The target is a BlaI/MecI/CopY family transcriptional regulator from a Candidatus Bathyarchaeota archaeon.

Target sequence: MTDPEWIDFQPHKEDLSKVLGDLEADIMKTIWTIQTGDVKTIHKHLNMERKAAVTTVATVLDRLHAKGLVQRELVKEGGIRYVYSPAMTRTQFDSTVVRNVFKGLLESFGESAISYLVQSTGIEDKEVTEALKKRLEQIKAEE

Starting minibinder, 63 residues: MSIIELTYEANKKKFGEEPALILRKINEAVVFYLGLSDEQLRKNAKDPKEFNALVIELLLSPQ

The two are predicted to dock like this:
Amino acid sequence: MTDPEWIDFQPHKEDLSKVLGDLEADIMKTIWTIQTGDVKTIHKHLNMERKAAVTTVATVLDRLHAKGLVQRELVKEGGIRYVYSPAMTRTQFDSTVVRNVFKGLLESFGESAISYLVQSTGIEDKEVTEALKKRLEQIKAEE
Amino acid sequence: MSIIELTYEANKKKFGEEPALILRKINEAVVFYLGLSDEQLRKNAKDPKEFNALVIELLLSPQ
Repeated sequence: MTDPEWIDFQPHKEDLSKVLGDLEADIMKTIWTIQTGDVKTIHKHLNMERKAAVTTVATVLDRLHAKGLVQRELVKEGGIRYVYSPAMTRTQFDSTVVRNVFKGLLESFGESAISYLVQSTGIEDKEVTEALKKRLEQIKAEE
Repeated sequence: MSIIELTYEANKKKFGEEPALILRKINEAVVFYLGLSDEQLRKNAKDPKEFNALVIELLLSPQ
């Protein structure tokens, strides 16, 4: 077992699987591809690559909607049903993930929490502490 | 016991409950961002000290 693979994180390895469960990731890929669809349409396209029951897809879509990753509209054409679409682009999704990580730092911690994080490694390092502070200021400025 | 829970207990022992809860929020956000299972995380960060170091490395990485 080697440490270099983890250190690299393989940051481009199936990017969605970094932040979503496998089925959630596959459904989001499907939605970004087709742009709009009801449960049956999403299920049809998803099942070309993997098996999932229609009811499971519906449940996961409810979770994705609750997470703000998809939006839905109630339509009556062809029966009463929800039609789903992306709530954000893939680029907006990636940005949202990064902001949530650093927003947690900004809202909860201030500068003292950065010190605790560095100390938790067993080595207090002023250069690392200042780099983290600078990084957080950069993220804060971008909002 | 997940790496998140192991790390929380270690931080609680070292710093007390309030700092440990703060650090747990960071760790949960990082795990969410990484999308990795506990098994995959333990493969690359076998104990809380290594996990904390990986969190710092991630936070310093450019986008």

All structures and outcomes here are computed predictions of the binding interface, not measurements.

## Mutant 1: K43Y/N52H/V55D/I56L

The binder's K43 sat in helix 3, and N52, V55 and I56 in helix 4. The starting design could not be placed reliably on the target, so none had known contacts. The four swaps brought a loss in predicted affinity. The mutant could not be placed either, leaving no contacts to explain the drop.

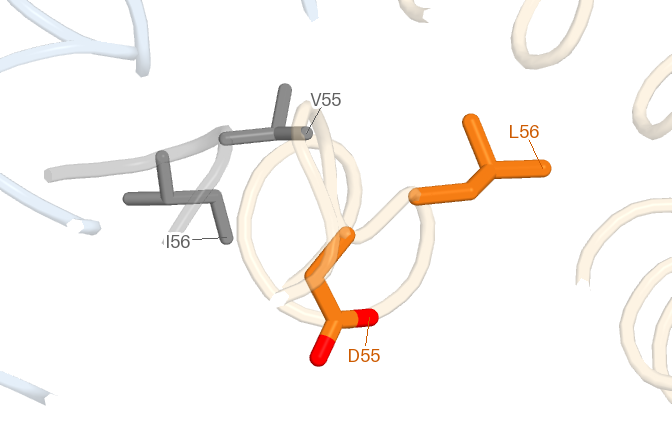
I56L and V55D, with the old binder laid onto the new pose, old side chains in gray and new ones in orange; target residues, blue in these close-ups, are too distant to appear. Each close-up shows one of several predicted models, with close polar atoms joined by dashes; a bond that most other predictions lack is treated as absent in the text.

## Mutant 2: D47T

This swap removed a negative charge from a binder loop with no established contacts. It yielded a binder predicted to grip the target about as firmly as the starting design did. Its position on the target remained uncertain, and the swap was not kept.

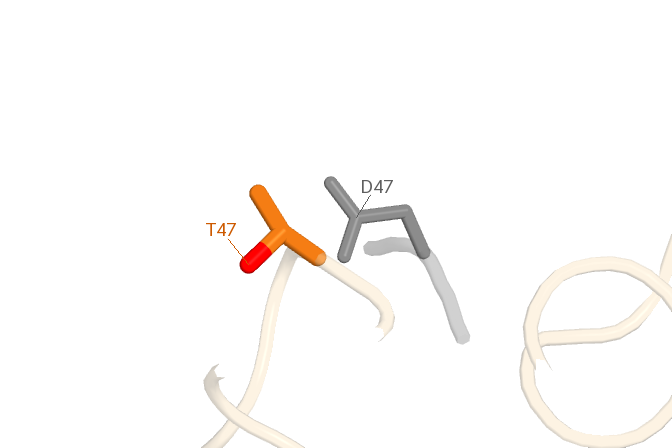
D47T, with no target residue near enough to draw.

## Mutant 3: N11M/F15W

The binder's N11 and F15, both in helix 1, also had no known partners. Swapping in larger, hydrophobic side chains left predicted binding essentially unaltered. No dependable binding mode emerged, and the starting design stayed in place.

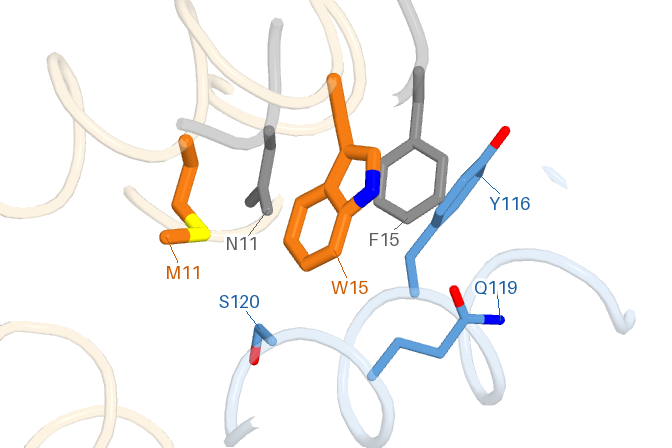
F15W and N11M, with target residues Y116, Q119 and S120.

## Mutant 4: K14R/L23I/K25I/E28S

The binder's K14 lay in helix 1, and L23, K25 and E28 in helix 2, all without defined contacts. This mutant's affinity was estimated to be far higher than the starting design's, and it became the best design so far.

The binder now had a well-defined position. Its I23 rested against target Y116 and L117, and its I25 against target F9, P11 and L105, while its R14 just grazed target S120. Binder S28 met target F9 and P11 and hydrogen-bonded to target K18 and the P11 backbone. Removing two long, charged side chains probably let helix 2 settle onto a largely hydrophobic surface, though no single swap can take the credit.

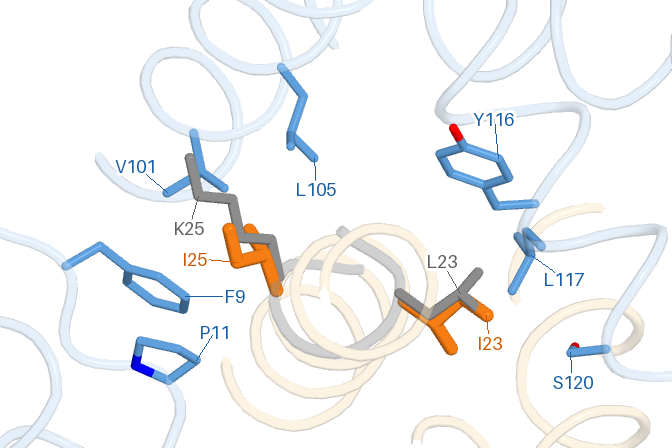
L23I and K25I, with the old binder laid onto the new pose, among target residues including F9, P11, L105, Y116 and L117.

## Mutant 5: I26F/A29M/F32Y/L60P

In binder helix 2, I26 touched target F102, L105, A113 and L117, A29 touched target F9 and F102, and F32 nestled among target D15, L16, K18, V19, F93, D94 and V97. Binder L60, in helix 4, met target A131 and L132.

Under these swaps, predicted affinity fell sharply, and the binder lost its defined position. Three enlarged side chains may have crowded the interface, and proline, lacking a backbone NH, may have disturbed helix 4.

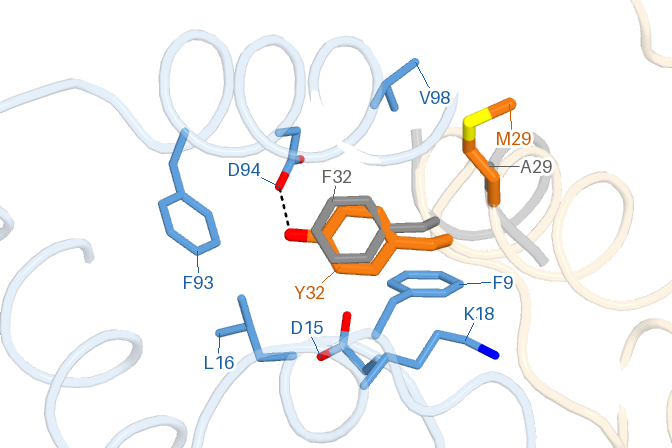
F32Y and A29M, with target residues including F9, L16, K18, F93 and V98.

## Mutant 6: A29V/I56F

Binder A29 faced target F9 and F102, while binder I56 leaned on target L117 and L132. Relative to the best design so far, the pair made a much poorer binder in the prediction.

Yet both new side chains reached further, V29 adding target V98 and V101, and F56 adding target V118, T121 and V128. Binder I23 shifted from target L117 to S120, and binder E5 left target H12. The extra bulk may have pushed the helices out of their fit.

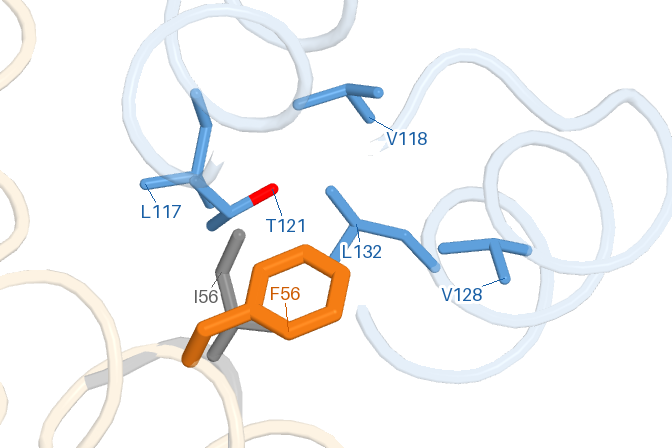
I56F, with target residues L117, V118, T121, V128 and L132.

## Mutant 7: A29G

This swap removed only the methyl group that binder A29 presented to target F9 and F102. The result was a large loss in predicted affinity, and the binder could no longer be placed reliably. Glycine gives up hydrophobic contact and favors helices much less than alanine does. Since the mutants with methionine and valine here also lost, this spot probably suits a small helix former.

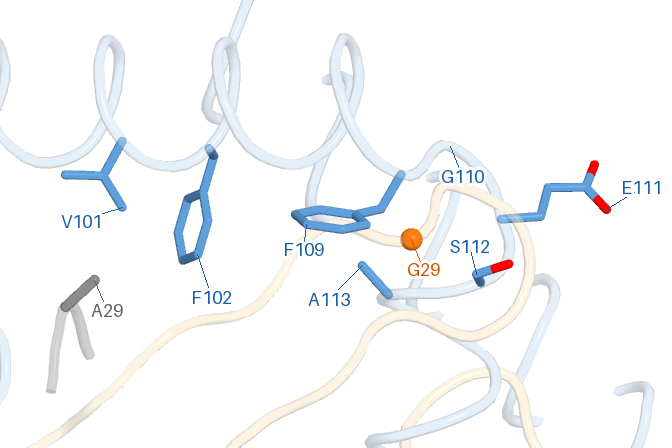
A29G, laid onto the earlier design's pose, with target residues including V101, F102 and F109.

## Mutant 8: R14Y/I22L/I26M/N52Y

Binder R14 brushed target S120, whose backbone accepted a hydrogen bond from binder N52. Binder I22 touched target F109, A113 and Y116, and binder I26 lay against target F102, L105, A113 and L117.

The swaps yielded a binder predicted to hold the target far less firmly, with no settled position. Placing two tyrosines near target S120 while reshaping two hydrophobic side chains may have spoiled the fit, but the causes cannot be separated.

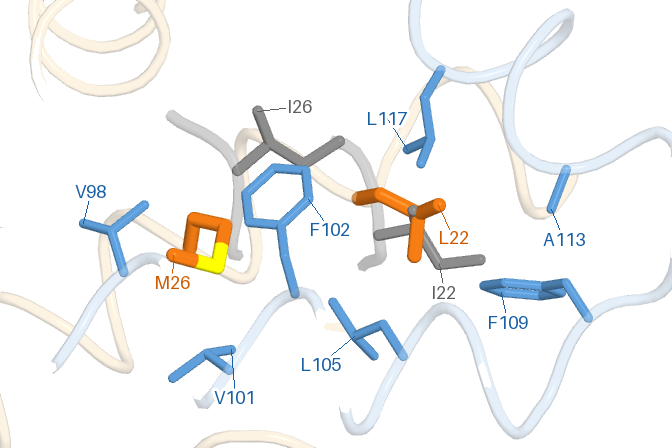
I26M and I22L, with target residues including F102, L105, F109, A113 and L117.

## Mutant 9: P19L/V30E/F32L/I56F

On the binder, P19 touched target Y116, V30 skimmed target F102, F32 occupied the pocket around target L16, F93 and V97, and I56 met target L117 and L132. Introduced into the best design so far, these swaps severely impaired predicted binding and left the binder's placement uncertain. A charge beside target F102, a lost aromatic ring at binder position 32 and extra bulk at 56 are all plausible causes.

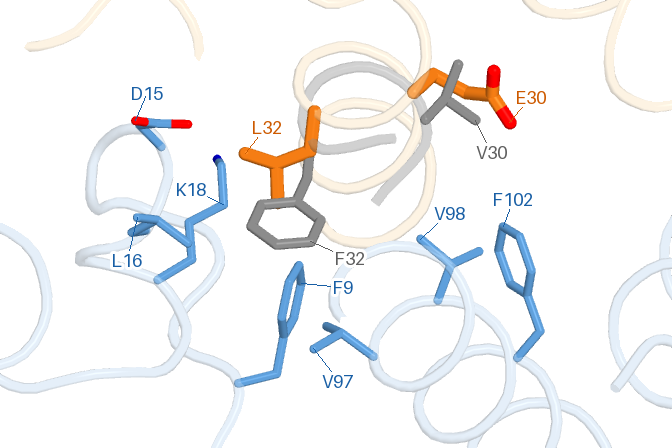
F32L and V30E, laid onto the earlier design's pose, with target residues including L16, K18, V97 and F102.

## Mutant 10: E5W

Binder E5, in helix 1, rested against H12 in a target loop. With tryptophan there, affinity was estimated to be far lower than that of the best design so far.

W5 found no stable partner, and the damage spread to helix 2: binder R24 lost target P11, binder S28 its hydrogen bond to target K18, and binder A29 its contact with target F102. Glutamate's polar contact with the histidine may help hold that loop in place.

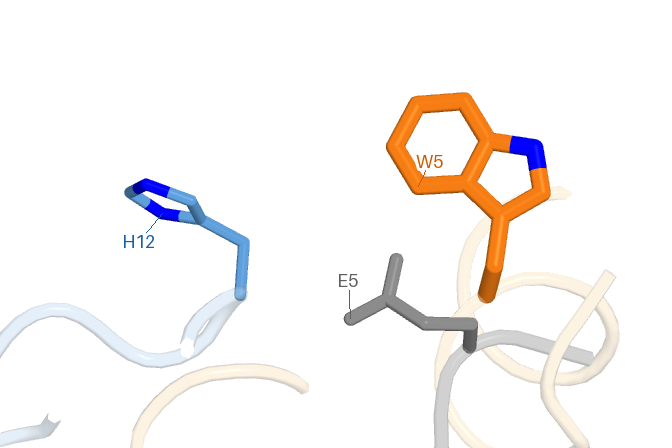
E5W, with target residue H12.

## Mutant 11: I22V

Binder I22, early in helix 2, touched target F109, A113 and Y116. With valine in its place, predicted affinity went up, making this the best design so far.

V22 kept those partners and added target L105, although binder I25 lost target P11. Valine retains isoleucine's branching next to the backbone with one carbon fewer, which may have let the helix sit more snugly. Leucine, tried in mutant 8, offers neither that branching nor the smaller size.

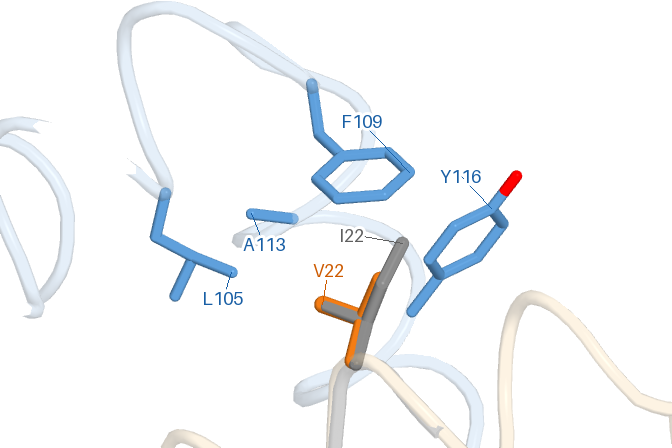
I22V, with target residues L105, F109, A113 and Y116.

## Mutant 12: I26M

Binder I26 now touched target F102, L105 and L117. Compared with the best design so far, methionine made for a poorer predicted binder.

M26 kept those neighbors and added target A113, while binder A29 gained target V101 and binder L59 gained target F102. These contacts do not explain the loss. Possibly the flexible methionine paid more to be held still than the compact isoleucine did.

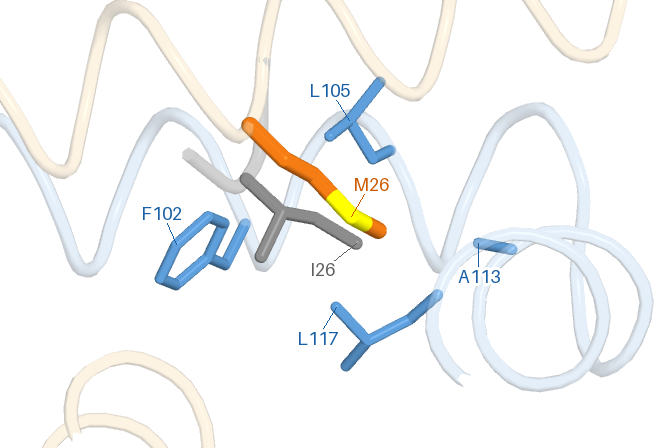
I26M, with target residues F102, L105, A113 and L117.

## Mutant 13: F15L/R24K/F32V/L60V

Binder F15 touched target Q119 and S120, R24 touched target P11, F32 filled its pocket by target L16, F93 and V97, and L60 met target A131 and L132. This combination brought a large loss in predicted affinity.

Binder V32 reached only target F9, K24 had no lasting contact, and S28 lost its hydrogen bonds. Binder V60 kept its partners, L15 kept target Q119, and R14 gained hydrogen bonds to the backbone of target Q119 and S120. The vacated pocket is the likeliest culprit, though it was not tested alone.

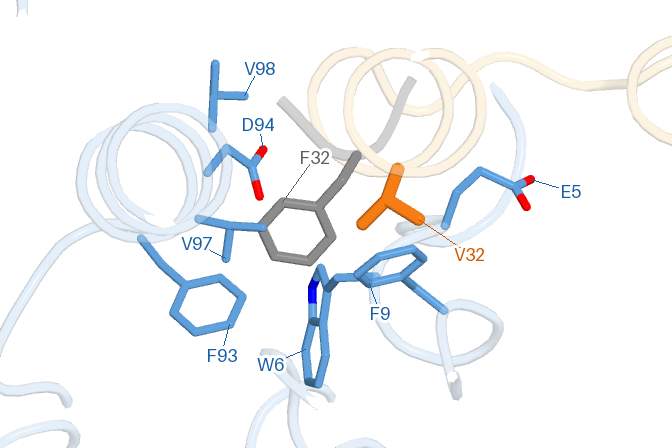
F32V, with target residues including F9, F93, D94 and V97.

## Mutant 14: S28E/F32K

Binder S28 hydrogen-bonded to target K18 and the P11 backbone, one helical turn from binder F32 in its pocket. The swaps yielded a binder expected to grip far less firmly than the best design so far, and it could not be placed reliably. Glutamate was probably too long for the serine's niche, while lysine brought a charge to a mostly hydrophobic pocket beside the target's own K18.

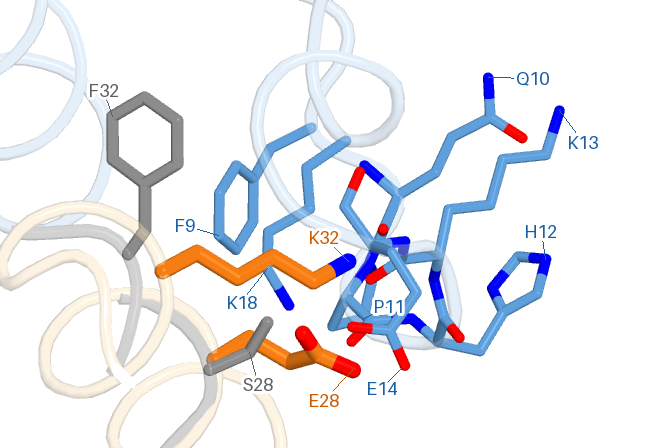
F32K and S28E, laid onto the earlier design's pose, with target residues including F9, P11 and K18.

## Mutant 15: I23V/I25V/F32M/I56A

Binder I23 touched target Y116 and L117, I25 touched target F9 and L105, F32 sat in its pocket, and I56 met target L117 and L132. Together, these swaps impaired predicted binding.

Binder V23 and A56 both lost target L117, although V23 picked up target S120 and V25 added target P11. Binder M32 kept target L16, K18, F93 and V97 but lost D15 and D94. Methionine seems a partial stand-in for phenylalanine, and shrinking several side chains at once probably loosened the fit.

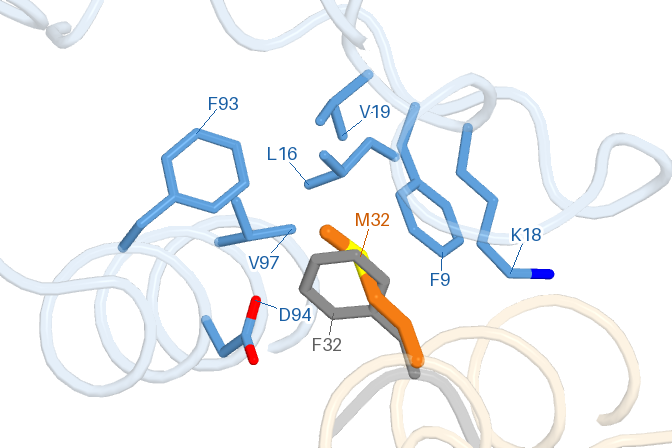
F32M, with target residues including L16, K18, F93 and V97.

## Mutant 16: F15L/R24M

Binder F15 lay against target Q119 and S120, and binder R24 against target P11. This mutant's affinity was estimated to be higher than that of the best design so far, which it replaced.

Binder M24 kept target P11, offering an uncharged chain to the proline ring. Binder L15 touched only target Q119, binder I23 moved from target L117 to S120, and binder R14 hydrogen-bonded to the backbone of target Q119 and S120. Those bonds also appeared with F15L in mutant 13, suggesting that leucine made room for the arginine. Either swap could account for the gain.

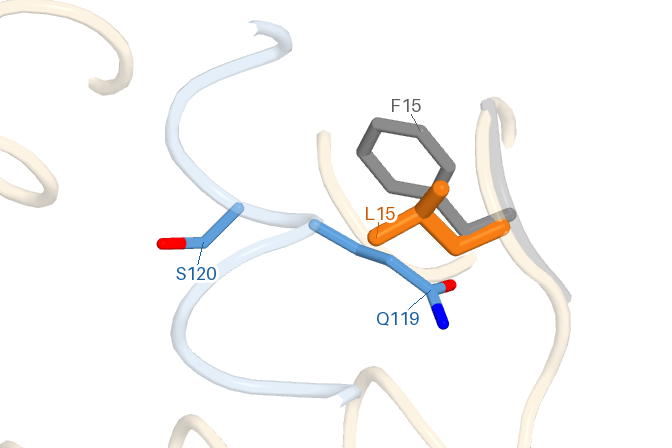
F15L, with target residues Q119 and S120.

## Mutant 17: S28D/N52T

Binder S28 hydrogen-bonded to target K18 and the P11 backbone, and binder N52 to the backbone of target S120. Under these swaps, predicted affinity dropped steeply.

Binder D28 formed a salt bridge with target K18, and binder T52 touched target S120 and T121, but both backbone hydrogen bonds disappeared. Binder I25 also lost target P11, and binder F32 lost target F93. Aspartate cannot donate a hydrogen bond as serine does, and threonine is shorter than asparagine. The salt bridge apparently did not make up the difference.

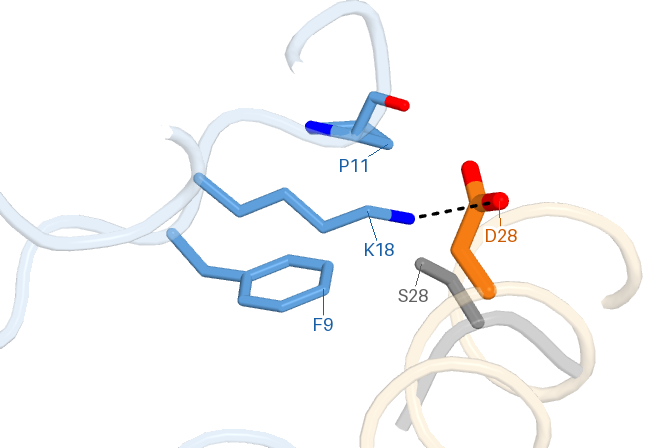
S28D, with target residues F9, P11 and K18.

## Mutant 18: I26M

This swap returned, now alongside the binder's L15 and M24, with I26 still touching target F102, L105 and L117. Relative to the best design so far, it made a weaker predicted binder. Again M26 added target A113 and binder L59 gained target F102, so the repeated loss suggests that shape mattered more here than reach.

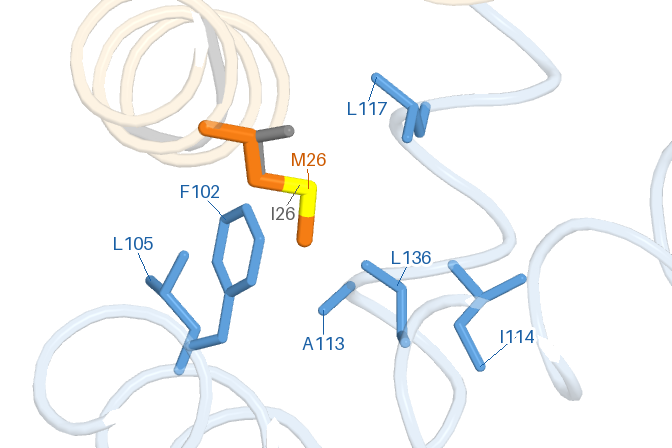
I26M, with target residues including F102, L105, A113 and L117.

## What the target wants

The best design overall was mutant 16, carrying K14R/F15L/I22V/L23I/R24M/K25I/E28S. It had a confidently modelled interface and far better predicted binding than the start.

Its sequence: MSIIELTYEANKKRLGEEPALVIMIINSAVVFYLGLSDEQLRKNAKDPKEFNALVIELLLSPQ

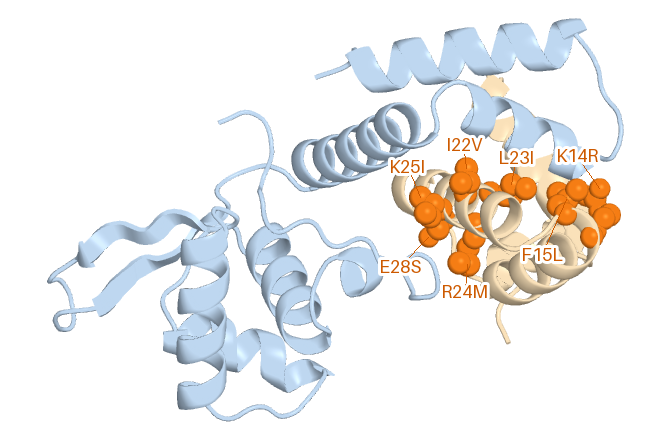
The whole final complex, with the target in pale blue, the binder in pale orange and side chains that differ from the start as orange spheres.

The predictions favor a closely fitted hydrophobic face on binder helix 2. That means compact, branched V22, I23, I25 and I26 against the target surface formed by F9, F102, L105, F109, A113 and Y116, with the binder's small A29 beside target F102 and its aromatic F32 in the pocket by target L16, F93 and V97. On binder helix 4, medium-sized I56, L59 and L60 cover the patch around target L132.

At the edges, the predictions favor hydrogen-bond donors that reach the target's backbone: binder S28 to target P11, and binder R14 and N52 to the Q119 and S120 region. They also favor keeping binder E5 by target H12, and pairing the binder's L15 with M24.

Single swaps argue against tryptophan at binder position 5, methionine at 26 and glycine at 29. Combined swaps argue, less directly, against acidic residues at 28, extra bulk at 29 or 56, and replacing F32. Side chains that touched more of the target often lowered predicted affinity, so fit is a better guide here than reach.